Researcher: The target is the ATP-dependent Clp protease adapter ClpS from Sinorhizobium: MSDNDAAAKPKIKTKPKLERPRLYKVMLVNDDYTPREFVVMVLKAVFHMSEETGYRVMMTAHKLGTSVVVVCARDIAESKAKEATELGKEAGFPLLFTTEPEE

The starting design is a 91-residue minibinder: MKERRNFTIKVFLIKDGSLTEIPAEVTVEDDKLTITADDFIITREGDNGFKIKQKDKKEESEFGRIYASEDREVYAYVDDDYVILLIIKYQ

Predicted complex (target, then binder):
Amino acid sequence: MSDNDAAAKPKIKTKPKLERPRLYKVMLVNDDYTPREFVVMVLKAVFHMSEETGYRVMMTAHKLGTSVVVVCARDIAESKAKEATELGKEAGFPLLFTTEPEE
Amino acid sequence: MKERRNFTIKVFLIKDGSLTEIPAEVTVEDDKLTITADDFIITREGDNGFKIKQKDKKEESEFGRIYASEDREVYAYVDDDYVILLIIKYQ
Repeated sequence: MSDNDAAAKPKIKTKPKLERPRLYKVMLVNDDYTPREFVVMVLKAVFHMSEETGYRVMMTAHKLGTSVVVVCARDIAESKAKEATELGKEAGFPLLFTTEPEE
Repeated sequence: MKERRNFTIKVFLIKDGSLTEIPAEVTVEDDKLTITADDFIITREGDNGFKIKQKDKKEESEFGRIYASEDREVYAYVDDDYVILLIIKYQ
């Protein structure tokens, strides 16, 4: 009786692990009320974009509903999203930046 | 004929991705509005736009007006290293 099976012999091979930090996306969420110039200003000031890049990110959110602004460490992503959103709130706009894990 | 309206002013510094409200002192003399916030002196004369300079410097720059409505105005000054956001809310 052969109890050979396709059950592959487990390869016990522990690789050294270098866990990179889990990254997070900052997302710009489109809204119909925040002036485009204000959105671009926030992208330039908080996220260090050029005017051209900021405009493209803003237009992507306008066309697709959301746009990826940056991918970075969790604490930085959350801090920047919160600050950019609060800036909109202080100016009276419903501007929203959110975070989500990359993956 | 324009009426004077009560207003409040907030000044924000945005630098290195950080947002900081700068306490602002507001002075009105005749038709000149002066706002002092840290090293920044922000002025408006009459119906002109806002100008900004740093204390002890003579160079003046102009704010860009981003938004205006009956109840608020939003201005920004964009420098290579920072942004000053000026928000005026009317009563």

How does it sit?

Modeller: All structures and binding outcomes here are computed, with no experimental support. The binder lays its strands across the target's helices. Binder I14, L19, V74, V83 and L85 cover a hydrophobic patch formed by target F38, A45 and L87. Binder I66 meets target E37, F38 and M41, while binder Y67 rests on target P35 and F93. Binder K10 forms a salt bridge with target E90, which binder F12 and I87 also touch, and binder R72 hydrogen-bonds to the backbone of target A91 and G92.

Researcher: Take that as the parent sequence, replaced whenever a mutant beats it. How would binding shift if the binder took on I14E/A76E?

Modeller: It would likely weaken sharply, and no reliable pose emerges. In the parent, binder I14 lies against target A45 and L87, and binder A76 grazes target M41. Burying carboxylates against these nonpolar residues is probably costly.

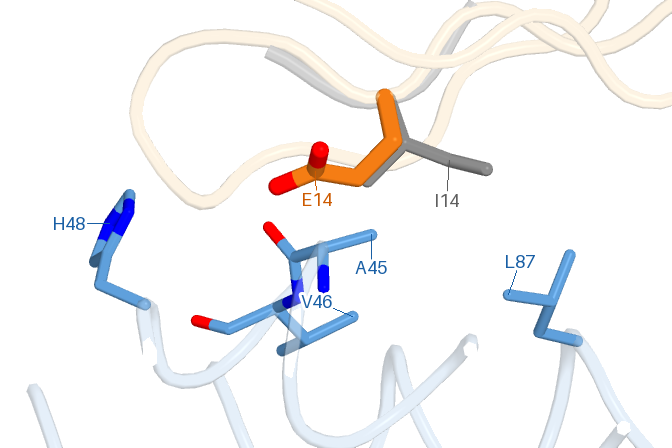
I14E overlaid on the parent's pose near target A45, V46, H48 and L87, with the old side chain gray, the new one orange and target residues blue. In every panel, a dashed line is a polar contact in that particular model; some don't hold up in repeat predictions, and the text doesn't count them.

Researcher: After R65L/K89R, how well does the binder bind?

Modeller: Probably far less well. Binder R65 and K89 only brush target E37 and E90, respectively, yet the mutant cannot be placed with confidence. Such light contacts don't explain the loss.

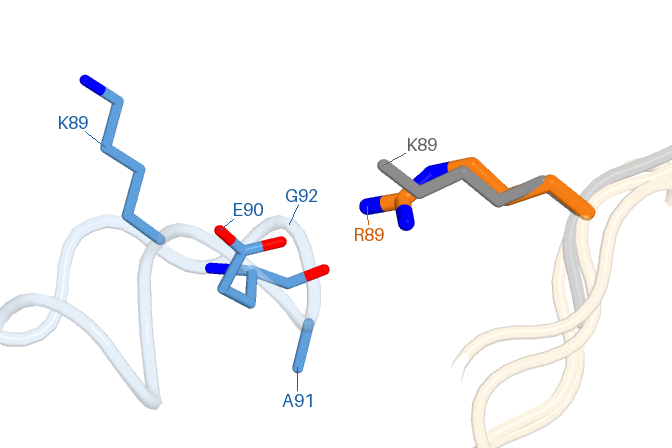
K89R overlaid on the parent's pose beside target E90, A91 and G92.

Researcher: Would S18A/V74F bind better or worse than the parent sequence?

Modeller: Much worse, by prediction, with no dependable pose. Binder S18 hardly reaches target E83, whereas binder V74 sits against target F38. A phenyl ring may not fit there, though the two changes aren't separated.

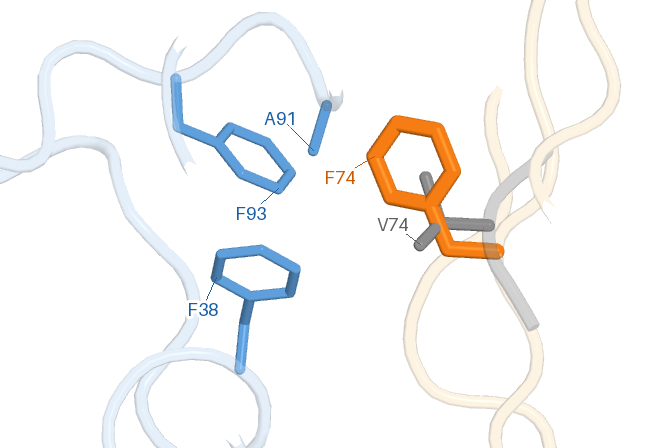
V74F with target F38, A91 and F93.

Researcher: How would binding shift with G64K/V78M?

Modeller: It would probably strengthen greatly. Neither old residue holds a steady contact. Now binder K64 lies along target E37 and forms a salt bridge with it, while binder M78 reaches target K44. The longer side chains plausibly widen the interface, and both join the parent sequence.

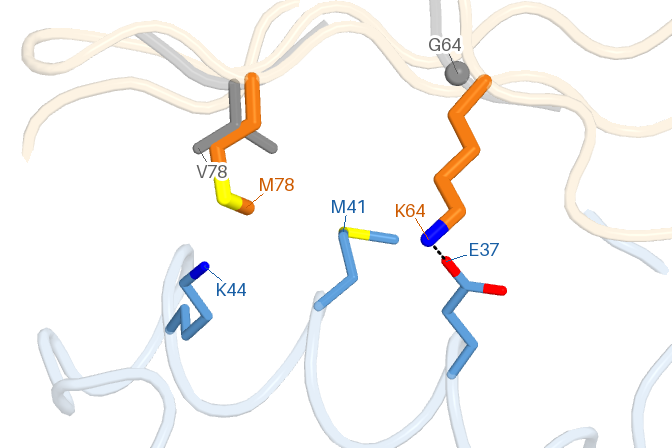
G64K/V78M with target E37, M41 and K44.

Researcher: After F12Y/I14L, how well does it bind?

Modeller: Probably less well, so the parent stays. Binder Y12 keeps the ring's contact with target E90 and adds a hydrogen bond, but binder L14 loses target L87, retaining only A45. The new bond may not repay the lost hydrophobic packing.

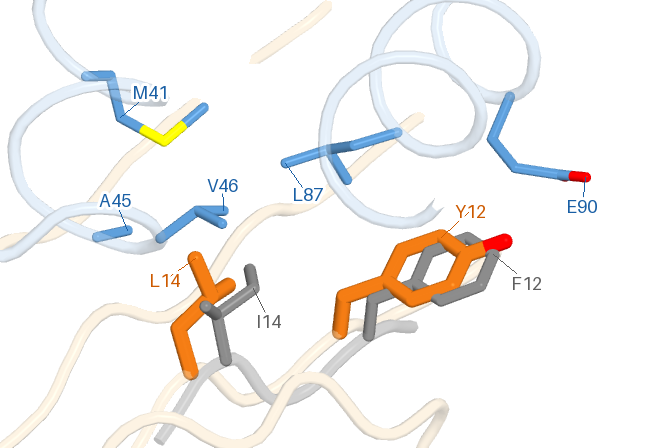
F12Y/I14L with target A45, L87 and E90.

Researcher: Would I66V/A76F bind better or worse than the parent sequence?

Modeller: Better, by prediction. Where alanine only skims target M41, binder F76 presses against both F38 and M41. The smaller binder V66 keeps target E37 but gives up F38, and binder I14 and L85 lose target A45 and F38, respectively. The ring may fill space that valine frees. Both changes carry forward.

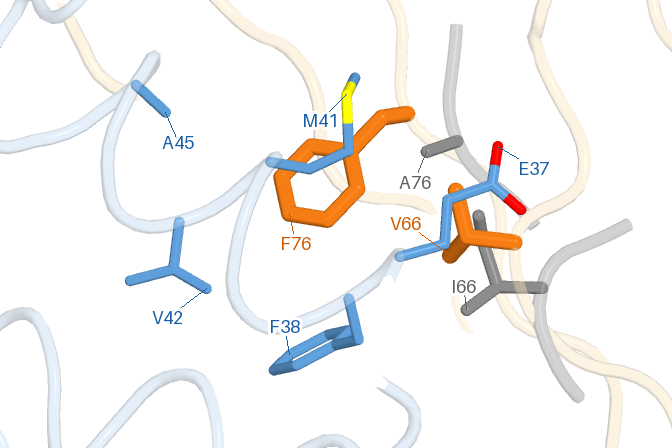
I66V/A76F with target E37, F38 and M41.

Researcher: What would K10F/V66S do to binding?

Modeller: Likely weaken it greatly. Binder F10 cannot replace lysine's salt bridge to target E90, and binder S66 leaves target E37, merely grazing P35 and F38. Binder K64 also loses its bridge to target E37, and binder F76 its contact with target F38. Losing charge pairs on both sides of the patch probably hurts.

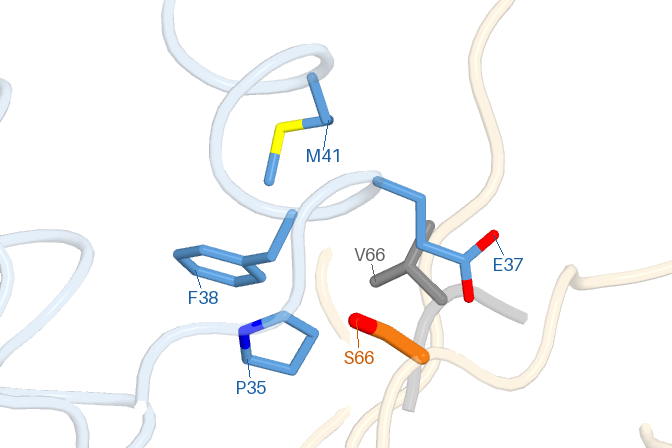
V66S with target P35, E37, F38 and M41.

Researcher: After V74Y/K89R, how well does it bind?

Modeller: Probably far less well, and its placement is uncertain. Binder V74 nestles against target F38 and A91, where tyrosine may be too bulky. Binder K89 only brushes target E90, but its change could contribute too.

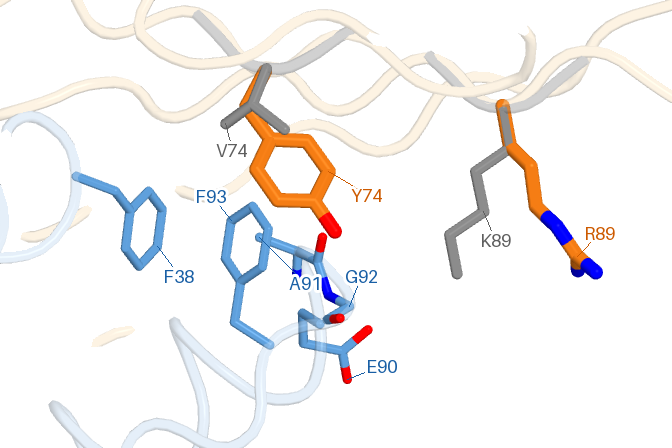
V74Y/K89R overlaid on the parent's pose near target F38, E90, A91 and F93.

Researcher: Would I14V/V66D bind better or worse than the parent sequence?

Modeller: Far worse, as modelled. Binder V14 keeps target L87 and adds A45. Binder D66 lies against target P35 and F38, with its negative charge near E37, the residue valine touches in the parent. Repulsion is a plausible cost, and binder F76 also loses target F38.

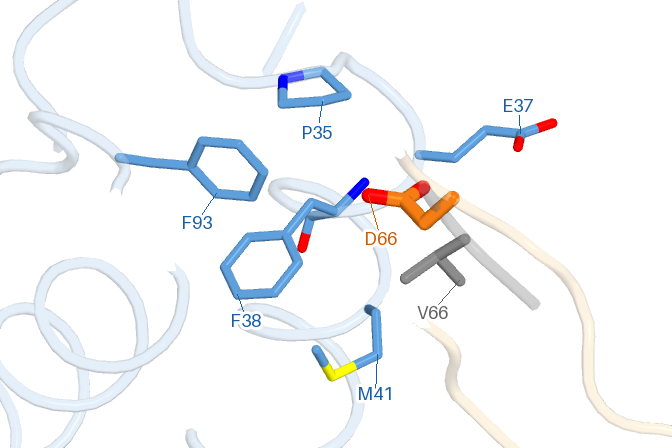
V66D with target P35, E37 and F38.

Researcher: How would binding shift with R72Y/L85Y?

Modeller: It would likely fall steeply, with no trustworthy pose. Tyrosine probably cannot reproduce binder R72's hydrogen bonds to the backbone of target A91 and G92. Replacing binder L85 also puts a larger, more polar group against target L87.

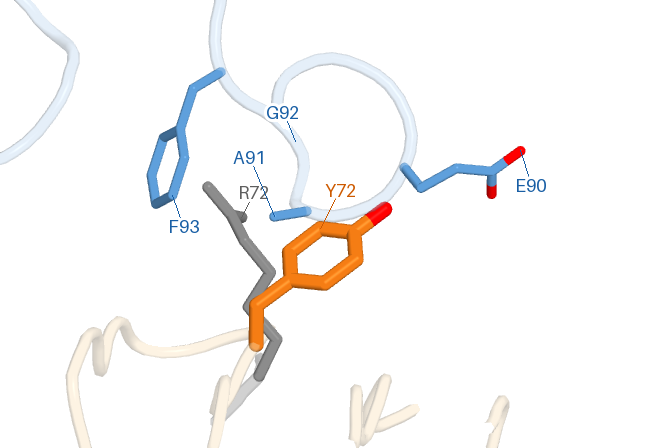
R72Y overlaid on the parent's pose near target A91, G92 and F93.

Researcher: After R72S/I87L, how well does it bind?

Modeller: Probably much less well. Binder S72 loses arginine's hold on target A91 and G92, while leucine at binder position 87 touches target E90 and A91 just as isoleucine does. That suggests the short serine is the larger problem, despite a new hydrogen bond from binder K89 to target E90's backbone.

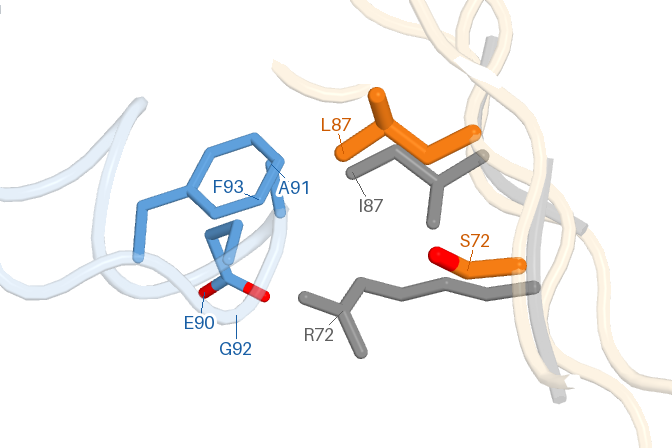
R72S/I87L with target E90, A91, G92 and F93.

Researcher: Would K64D/Y67M bind better or worse than the parent sequence?

Modeller: The prediction is far worse. Binder D64 loses the salt bridge to target E37, as expected when the charge reverses. Binder M67 keeps target F93 but not P35, both of which the broad tyrosine ring covers. Binder V66 shifts onto target P35, F38 and F93, apparently without compensating.

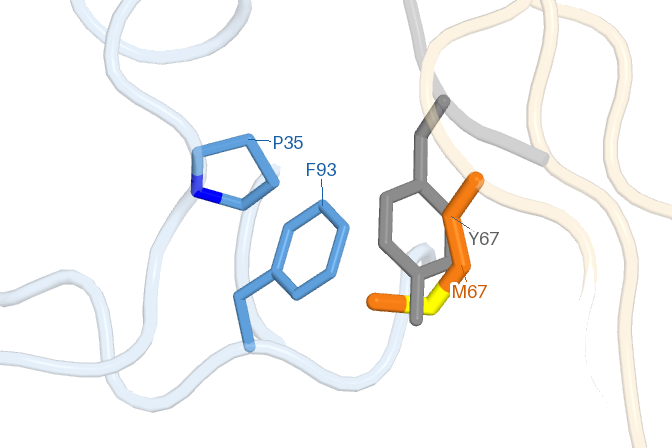
Y67M with target P35 and F93.

Researcher: How would binding respond to F12L/R72W?

Modeller: It would likely weaken severely, and no convincing pose appears. The changes remove binder F12's ring from target E90 and binder R72's guanidinium from the backbone of target A91 and G92. Rigid tryptophan seems a poor substitute for a flexible hydrogen-bond donor.

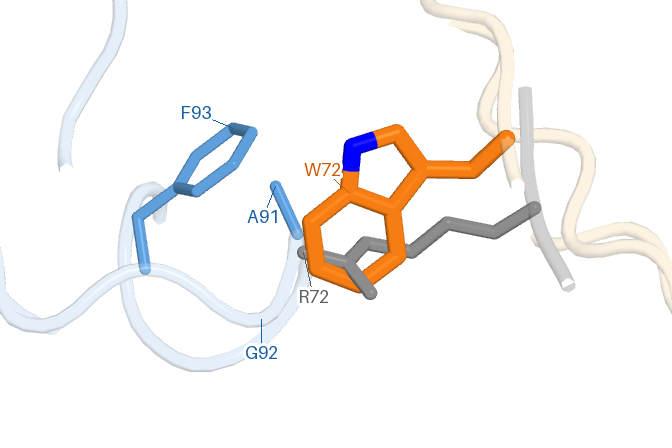
R72W with target A91, G92 and F93.

Researcher: After S18K/R72Q, how well does it bind?

Modeller: Probably far less well. Binder Q72 still hydrogen-bonds to target A91's backbone but loses G92, so glutamine may do only part of arginine's job. Binder K18 makes no lasting contact, although the serine it replaces grazes the acidic target E83.

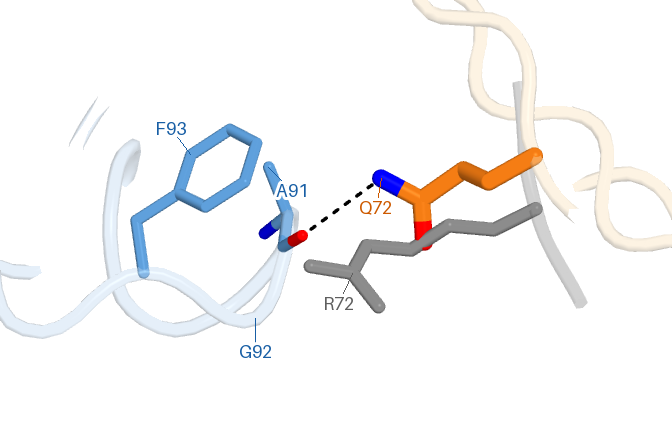
R72Q with target A91, G92 and F93.

Researcher: Would L19V/I87V bind better or worse than the parent sequence?

Modeller: Better, as modelled. Binder V19 gives up target E86, keeps E83 and L87, and adds a backbone hydrogen bond to E83. Binder V87 keeps target A91 but releases E90. Binder G17 gains a backbone hydrogen bond to target K80, and binder F12 and I14 gain target L87 and A45, respectively, though binder V66, F76 and M78 shed some packing. Shorter side chains may let this edge of the sheet settle closer. Both enter the parent sequence.

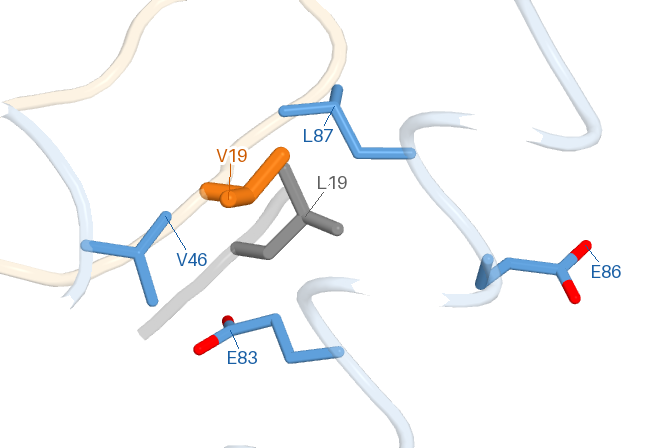
L19V with target V46, E83, E86 and L87.

Researcher: How would binding shift with Y67A/R72W?

Modeller: It would likely drop sharply, leaving no reliable pose. Binder Y67 rests on target F93, and binder R72 grips the neighbouring target A91 and G92. Changing both probably releases that loop.

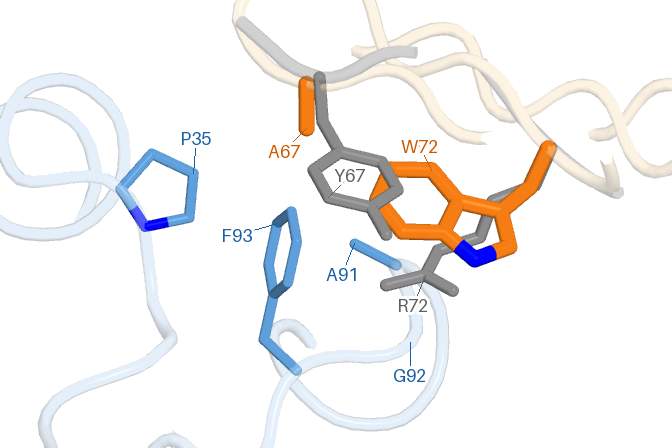
Y67A/R72W overlaid on the parent's pose near target P35, A91, G92 and F93.

Researcher: After F76R/M78I, how well does it bind?

Modeller: Probably much less well, and its position is unresolved. Binder F76 and M78 both cover target M41, with the latter also reaching target K44. Arginine would bring charge to a greasy spot, and branched isoleucine may lack methionine's reach.

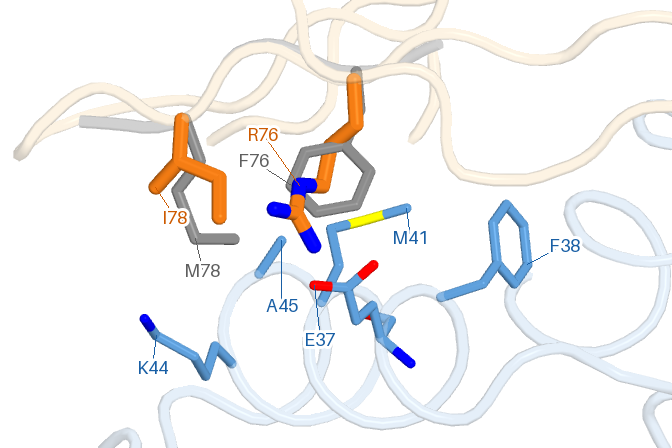
F76R/M78I overlaid on the parent's pose near target F38, M41 and K44.

Researcher: Would G17P/K89Q bind better or worse than the parent sequence?

Modeller: Worse, by prediction. Binder P17 loses glycine's backbone hydrogen bond to target K80 and only skims S79 and E83, while binder Q89 loses a faint contact with target E90. Binder D16 gains bonds to target H48 and K80 but approaches the like-charged E83, and binder K10 loses its salt bridge. Proline may reshape the loop unfavorably.

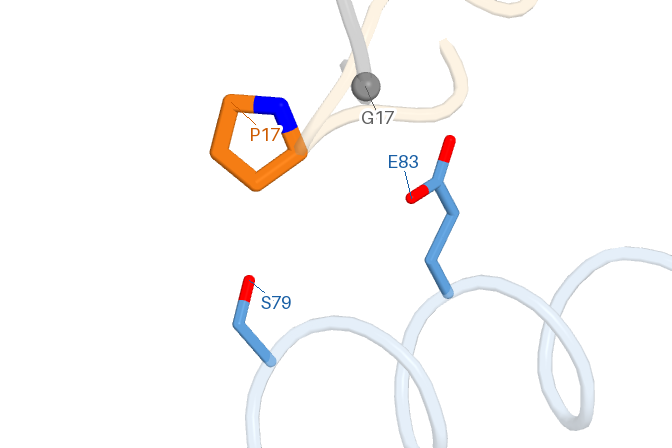
G17P near target S79 and E83, with the parent overlaid on the mutant's pose.

Researcher: How would binding shift with V74F/F76L?

Modeller: It would likely weaken greatly, with no credible pose. Binder V74 fits among target F38, A91 and F93, where a ring again seems too large. Leucine may also cover target M41 less well than binder F76 does.

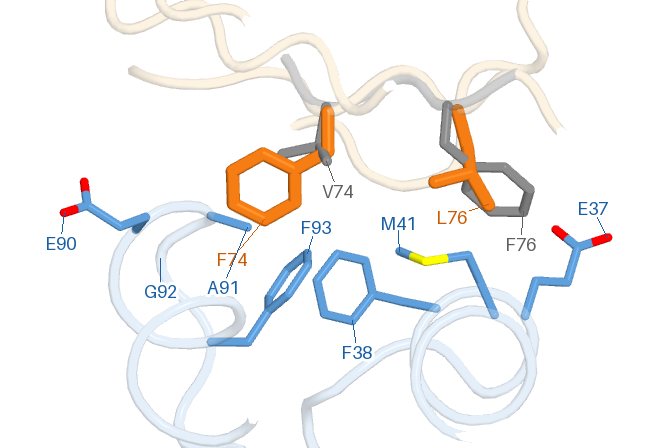
V74F/F76L overlaid on the parent's pose near target F38, M41, A91 and F93.

Researcher: Which design comes out best overall?

Modeller: The one carrying L19V/G64K/I66V/A76F/V78M/I87V. It has a confidently modelled interface and is predicted to bind far better than the start. Its sequence is: MKERRNFTIKVFLIKDGSVTEIPAEVTVEDDKLTITADDFIITREGDNGFKIKQKDKKEESEFKRVYASEDREVYFYMDDDYVILLVIKYQ

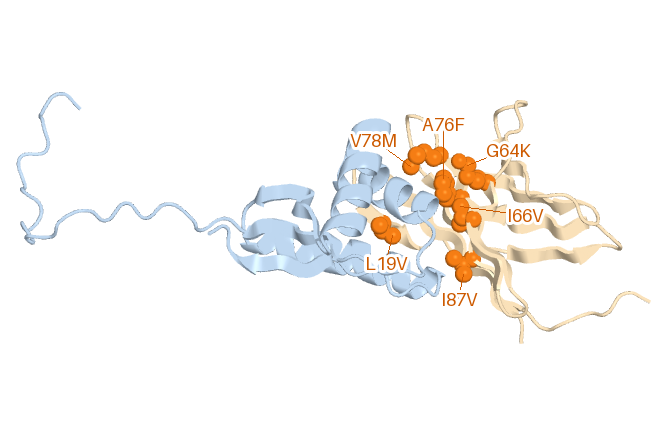
The final complex, with the target pale blue, the binder pale orange and side chains that differ from the start as orange spheres.

Researcher: What does this target want from a binder?

Modeller: The changes come in pairs, so individual preferences are inferences. The predictions favor a hydrophobic centre, with binder F12, I14, V74, V83 and L85 covering target F38, M41, A45 and L87. They favor an aromatic ring at binder position 76 and a long, flexible side chain at 78 over target M41, with compact valines at binder positions 19, 66 and 87.

Around that centre, they favor binder K10 and K64 opposite target E90 and E37, binder R72 bonding to the backbone of target A91 and G92, and binder Y67 on target F93. Binder G17 and V19 add backbone hydrogen bonds to target K80 and E83.

On the binder, the predictions argue against rings at 74, charge at 14 or 76, serine or aspartate at 66, proline at 17, and giving up R72 or either salt-bridging lysine.